A methionine on one of the target's helices sits at the center of this site, with charged residues to either side and a proline-bearing tail nearby. The target is an Arc family DNA-binding protein from Bacteroidota, possibly a single domain of it, and the binder is a helical minibinder of 86 residues.

Target: MSITIQLPKHLEQRLREKANQEGVVLERLISKLLEDRFPPSSSQTAVGAKEAELLKKINEGFPADFWEKYFQLIEKRQQEKLTPTDQNELIAYSDKIEKSNAHRMKYLLDLAELKNVDLDDLMNEMEIHPKSHA

Starting binder: MSREEMERFLERKARLFLRYAEEEGFELSPEEFRDLVLRAFRFVERVVEEVSEDRGSSSRLSEDELAVIFFYSLKVKFRRALRRRQ

Backbone model:
Amino acid sequence: MSITIQLPKHLEQRLREKANQEGVVLERLISKLLEDRFPPSSSQTAVGAKEAELLKKINEGFPADFWEKYFQLIEKRQQEKLTPTDQNELIAYSDKIEKSNAHRMKYLLDLAELKNVDLDDLMNEMEIHPKSHA
Amino acid sequence: MSREEMERFLERKARLFLRYAEEEGFELSPEEFRDLVLRAFRFVERVVEEVSEDRGSSSRLSEDELAVIFFYSLKVKFRRALRRRQ
């Protein structure tokens, strides 16, 4: 579902400045602010809201252009055309992927505890497999 | 569990992965196997550190959880290594 709204220019400018300061895209900042102001009902769905938040973090990934650049570097290595600068860049991409996987695993542990299930069972239920990046 | 105990436990699990790779029809050199194990161990350490930072020092992962995380990382790294040979 999508909606389109027109913002006063001064508000748009302030939101863009805040998004830049926080290092997030404008749309995600707006969604966060709206969710903070209009949270799901907490009286009967607090566990459900926590579960939804964890699922969102577990399913966060890199944008398509991240993977495109990564695989371009992998192809350069395959062709033996990887420069020292390319090698450093590939190492940086690989480290970001590893850090993202570690964060994802921590959220999976949190979700397993929330749902009172074993980590292995949860990962099987969610079909989490070794190649979710590509 | 101490770091040394965790390392010994995961090393035993790593031998099971070697049998898994052989059953999949792939032969790993000793150097390739050692590299995969060390990288997967570093991944487990990173997850343990993040859990400790988030939940405090009283929160610990079970042996079963450590093994699951370790095997997941080994399989991810193994499949990436096979793609590079392709």

Every structure and outcome here is computed, with effects judged by comparing predicted interfaces, and none is measured. Mutations are always in the binder, and each mutant is built on and compared with the incumbent, the best design so far.

## Mutant 1: E50K, R55Q

On binder helix 2, E50 rests against target A102 and hydrogen-bonds to H103, while R55 forms salt bridges with target D110 and E113. The modelled interface deteriorates sharply. No reliable pose emerges. Lost charge pairing and a new lysine near target K106 could both contribute.

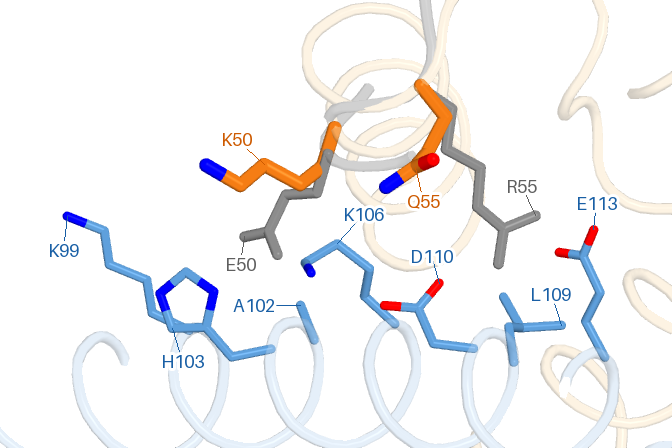
E50K and R55Q overlaid on the earlier pose near target H103, K106, D110 and E113, with old side chains gray, new ones orange and target residues blue. Throughout, dashed lines are the polar contacts of just the one model drawn; the discussion ignores those that don't recur across predictions.

## Mutant 2: D54Y, R55Y

D54 pairs with target K106, though it lies near the like-charged D110, and R55 holds the acidic pair. This mutant is far less likely to bind, by the model, and cannot be placed with confidence. Two bulky, neutral rings probably make poor substitutes for complementary charges.

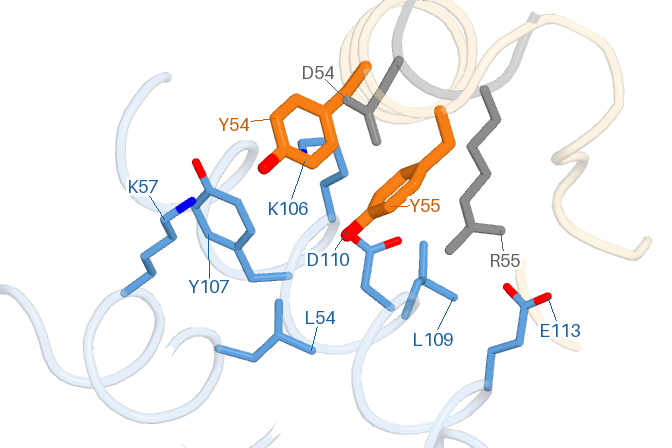
D54Y and R55Y overlaid on the earlier pose near target K106, D110 and E113.

## Mutant 3: R55V, Q86H

R55 reaches target D110 and E113, and the terminal Q86 only grazes target Q78. Predicted binding becomes much less likely, with no dependable pose. Valine cannot form salt bridges, a plausible cause, although Q86H is not tested alone.

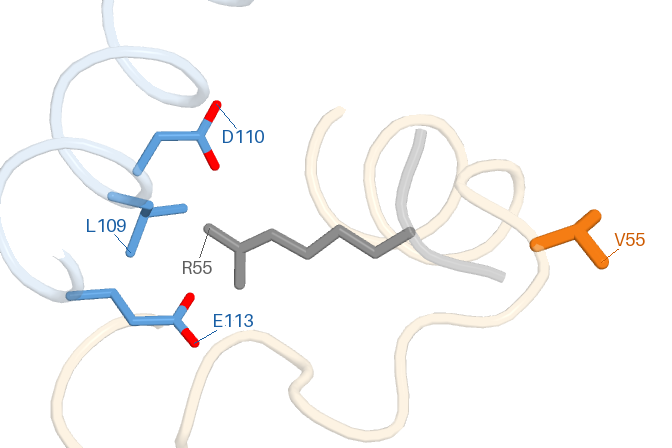
R55V overlaid on the earlier pose beside target L109, D110 and E113.

## Mutant 4: R46K, R55Q

R46, on helix 2, pairs with target D95 and leans on A102, and R55 has its two acidic partners. The modelled interface deteriorates. K46 just brushes A102, and Q55 hardly reaches D110 and E113. Salt bridges vanish at both positions, which likely explains the loss.

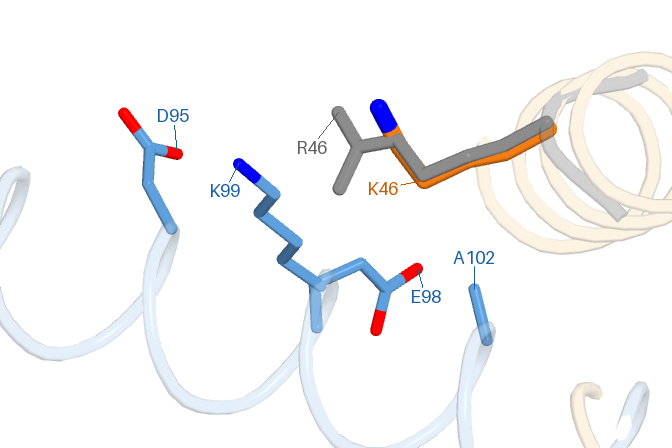
R46K near target D95 and A102.

## Mutant 5: F43Y, E65Q

F43 of helix 2 lies against target E98, N101 and A102, and E65 of helix 3 against target L109. By the model, the mutant is less likely to bind. Yet both positions keep their partners, Y43 adds hydrogen bonds to N101, including its backbone, and binder R46 gains target K99. The contacts do not explain the decline.

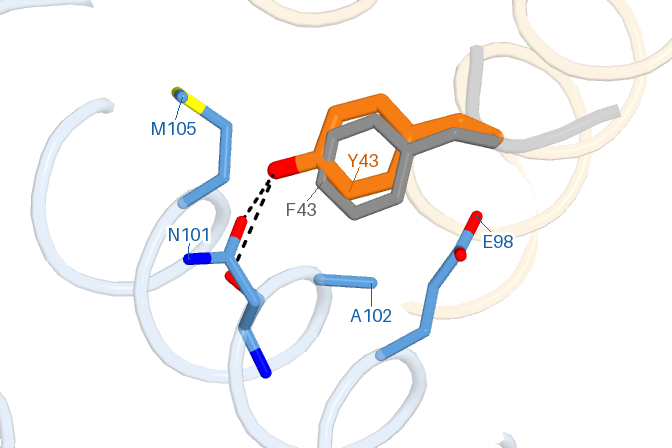
F43Y among target E98, N101 and A102.

## Mutant 6: V47I, R79K

V47 nestles against target A102 and M105, whereas R79, on helix 3, skims target P130. A steep deterioration of the modelled interface follows, leaving no trustworthy pose. Isoleucine may crowd a snug spot, but R79K could equally be responsible.

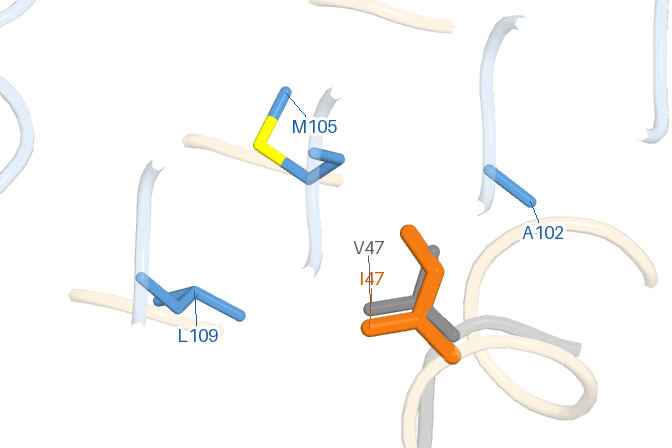
V47I beside target A102 and M105.

## Mutant 7: V68T, R84A

On helix 3, V68 contacts target L119 and D120, and R84 sits against the like-charged target R77. The modelled interface is essentially unchanged. T68, similar in shape to valine, keeps both partners, and A84 only grazes target Q78. Removing the apparent repulsion brings no visible benefit. The incumbent stays.

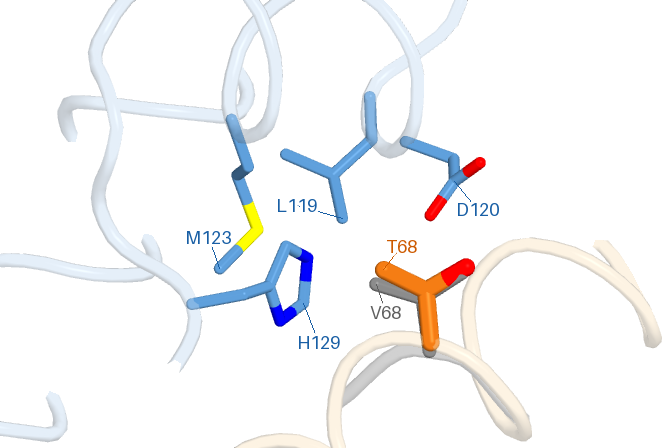
V68T beside target L119 and D120.

## Mutant 8: D54E, R79K

D54 forms its salt bridge with target K106, and R79 lightly touches target P130. The model makes this mutant far less likely to bind. The pose shifts, and E54 still meets K106 but without the salt bridge, while K79 remains marginal. The longer acid may spoil the pairing, though R79K, shared with mutant 6, is also suspect.

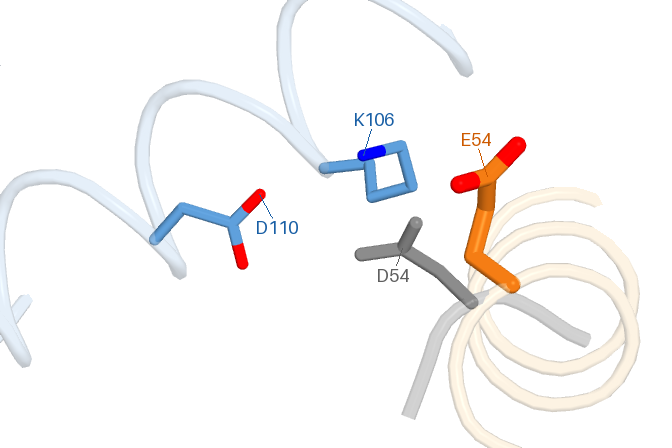
D54E near target K106 and D110.

## Mutant 9: V76R, R79L

Both helix 3 positions face target P130, V76 closely and R79 only faintly. The modelled interface improves. R76 keeps P130 and adds a salt bridge to target E98, L79 settles on target S132, and binder Y72 gains target H129. Charge pairing and a better seat on the tail may both help. The pair is carried forward in the new incumbent.

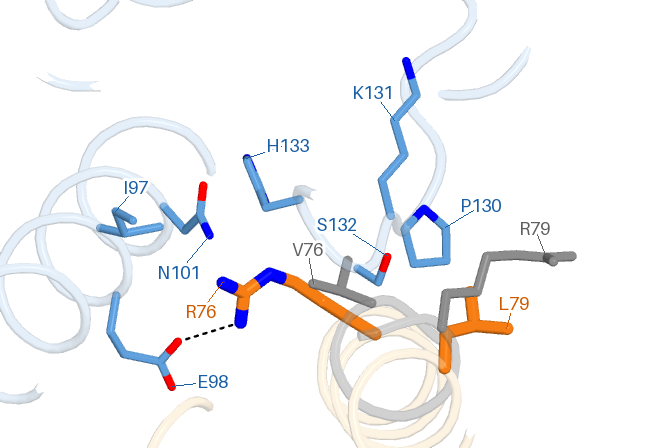
V76R and R79L near target E98, P130 and S132.

## Mutant 10: E50A, R55Q

E50 still hydrogen-bonds to target H103, and R55 still bridges to D110 and E113. The mutant is about as likely to bind as the incumbent, by the model. A50 and binder V51 now touch target K106, Q55 has no lasting partner, and binder R46 loses A102. R55 is therefore dispensable here, perhaps because the new packing or the preceding mutations compensate. Neither change is kept.

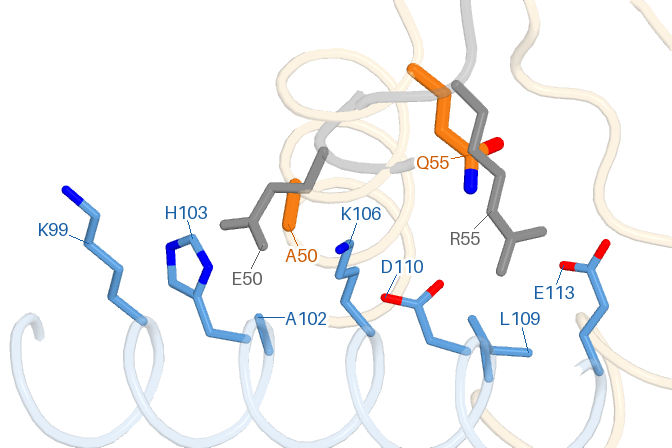
E50A and R55Q near target H103, K106, D110 and E113.

## Mutant 11: R55H, R76H

R55 pairs with target D110 and E113, and R76 pairs with E98 while covering P130. The modelled interface deteriorates severely, and no convincing pose remains. Histidine is shorter and mostly uncharged, so it probably forfeits salt bridges at two separate places.

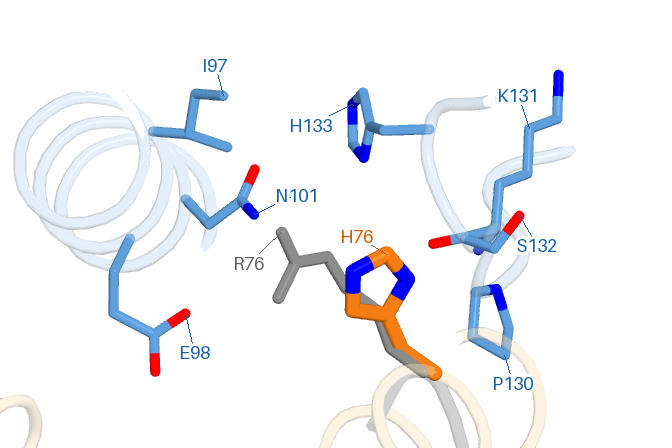
R76H overlaid on the earlier pose near target E98 and P130.

## Mutant 12: E50L, R80K

E50 contacts target A102 and H103, and R80, on helix 3, rests on target S132. This mutant is more likely to bind, by the model. L50 gives up the hydrogen bond but packs against A102, H103 and K106, while K80 retains S132. Leucine plausibly suits the nonpolar parts of those side chains, although its effect is not isolated. Both mutations enter the incumbent.

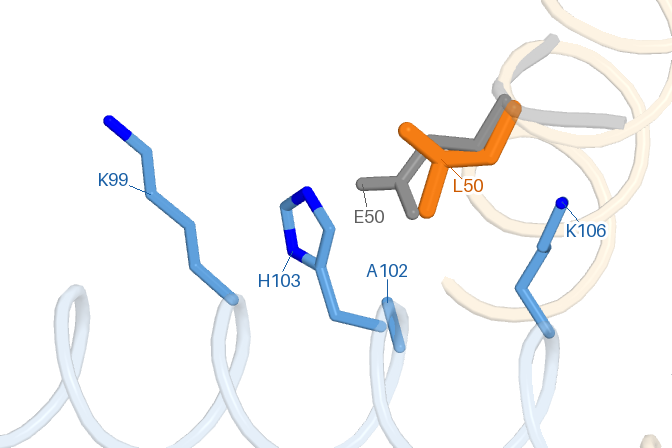
E50L among target A102, H103 and K106.

## Mutant 13: R39G, E65Q

R39, on helix 2, scarcely meets target E98, and E65 lies on target L109. The modelled interface holds level. G39 has no regular contact and Q65 keeps L109, so that packing seems not to need a charge. The incumbent is retained.

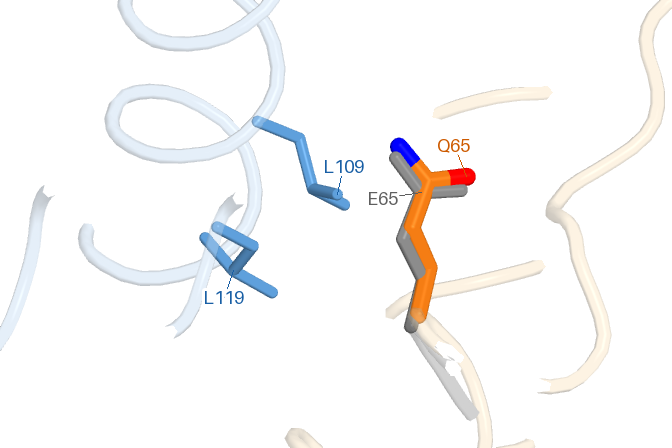
E65Q near target L109 and L119.

## Mutant 14: F43V, R55Y

F43 covers target E98, N101 and A102, and R55 engages D110 and E113. Binding is much less likely, by the model. The binder adopts a different pose, with V43 on target L119 and D120 and Y55 on target R77, L90 and I91. Losing the ring and the charge together probably undermines the original arrangement.

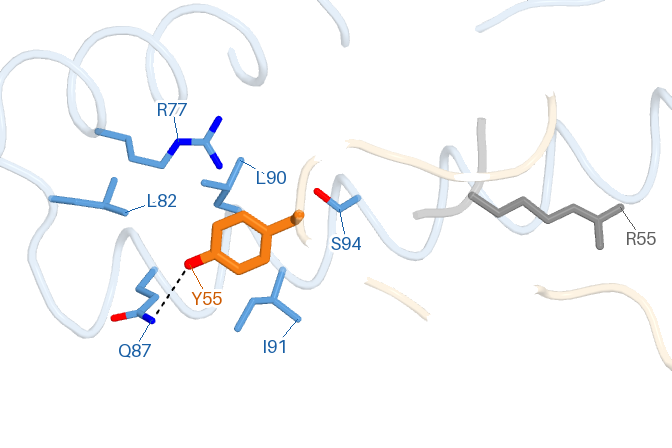
R55Y with the old binder overlaid on the new pose, near target R77, L90 and I91.

## Mutant 15: V68T, Y72W

V68 touches target L119 and D120, and Y72 spans target M105, M123, H129 and P130. Little changes in the predicted likelihood of binding. T68 and W72 preserve those contacts, and the larger ring adds target N101. Either aromatic seems to cover this patch adequately, and the incumbent stands.

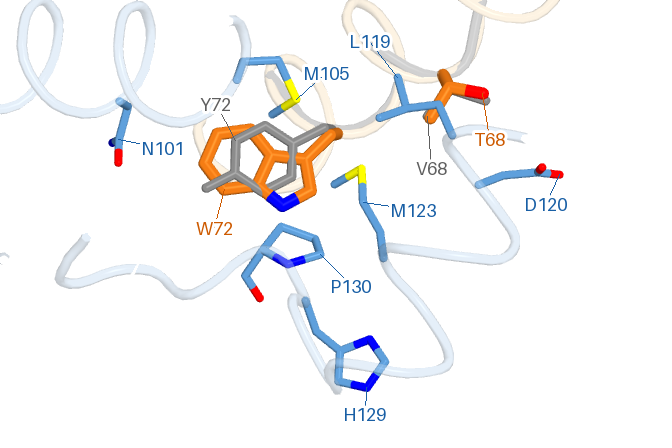
Y72W and V68T near target M105, L119, M123 and P130.

## Mutant 16: R42A, E65Q

R42, on helix 2, has no consistent target partner, and E65 rests on target L109. The modelled interface neither improves nor deteriorates. A42 also makes no steady contact, and Q65 keeps L109. With E65Q again tolerated, F43Y looks the likelier cause of the decline in mutant 5, although the background differs.

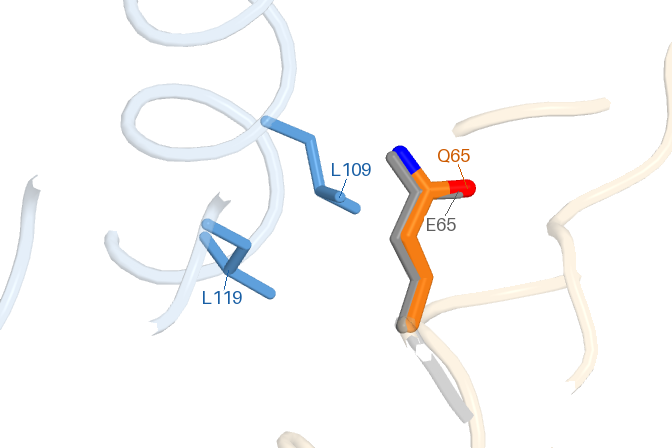
E65Q beside target L109 and L119.

## The final design

The overall best is mutant 12, carrying E50L, V76R, R79L and R80K. Its interface is confidently predicted, and by the model it is more likely to bind than the starting design.

Final binder: MSREEMERFLERKARLFLRYAEEEGFELSPEEFRDLVLRAFRFVERVVELVSEDRGSSSRLSEDELAVIFFYSLKRKFLKALRRRQ

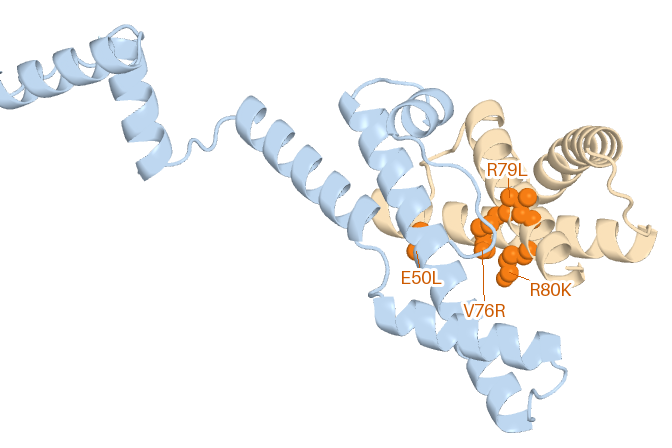
The final complex, with the target pale blue, the binder pale orange and side chains that differ from the start as orange spheres.

## What the target wants

The predictions favor a nonpolar center: binder F43, V47 and L50 around target A102, with I69 and an aromatic at 72 over target M105. They favor complementary charges around it, with binder D54 facing target K106, R55 facing D110 and E113, and R76 joining K77 at E98. Along the target's tail, the preferred design places L79 and K80 against S132.

Binder positions 39, 42, 65, 68 and 84 tolerate the substitutions tried. The predictions argue against lysine at 50 or 79, replacing F43 or D54, enlarging V47, and giving up R55 together with another salt bridge. Because all mutations come in pairs, these cautions apply most firmly to the combinations tested.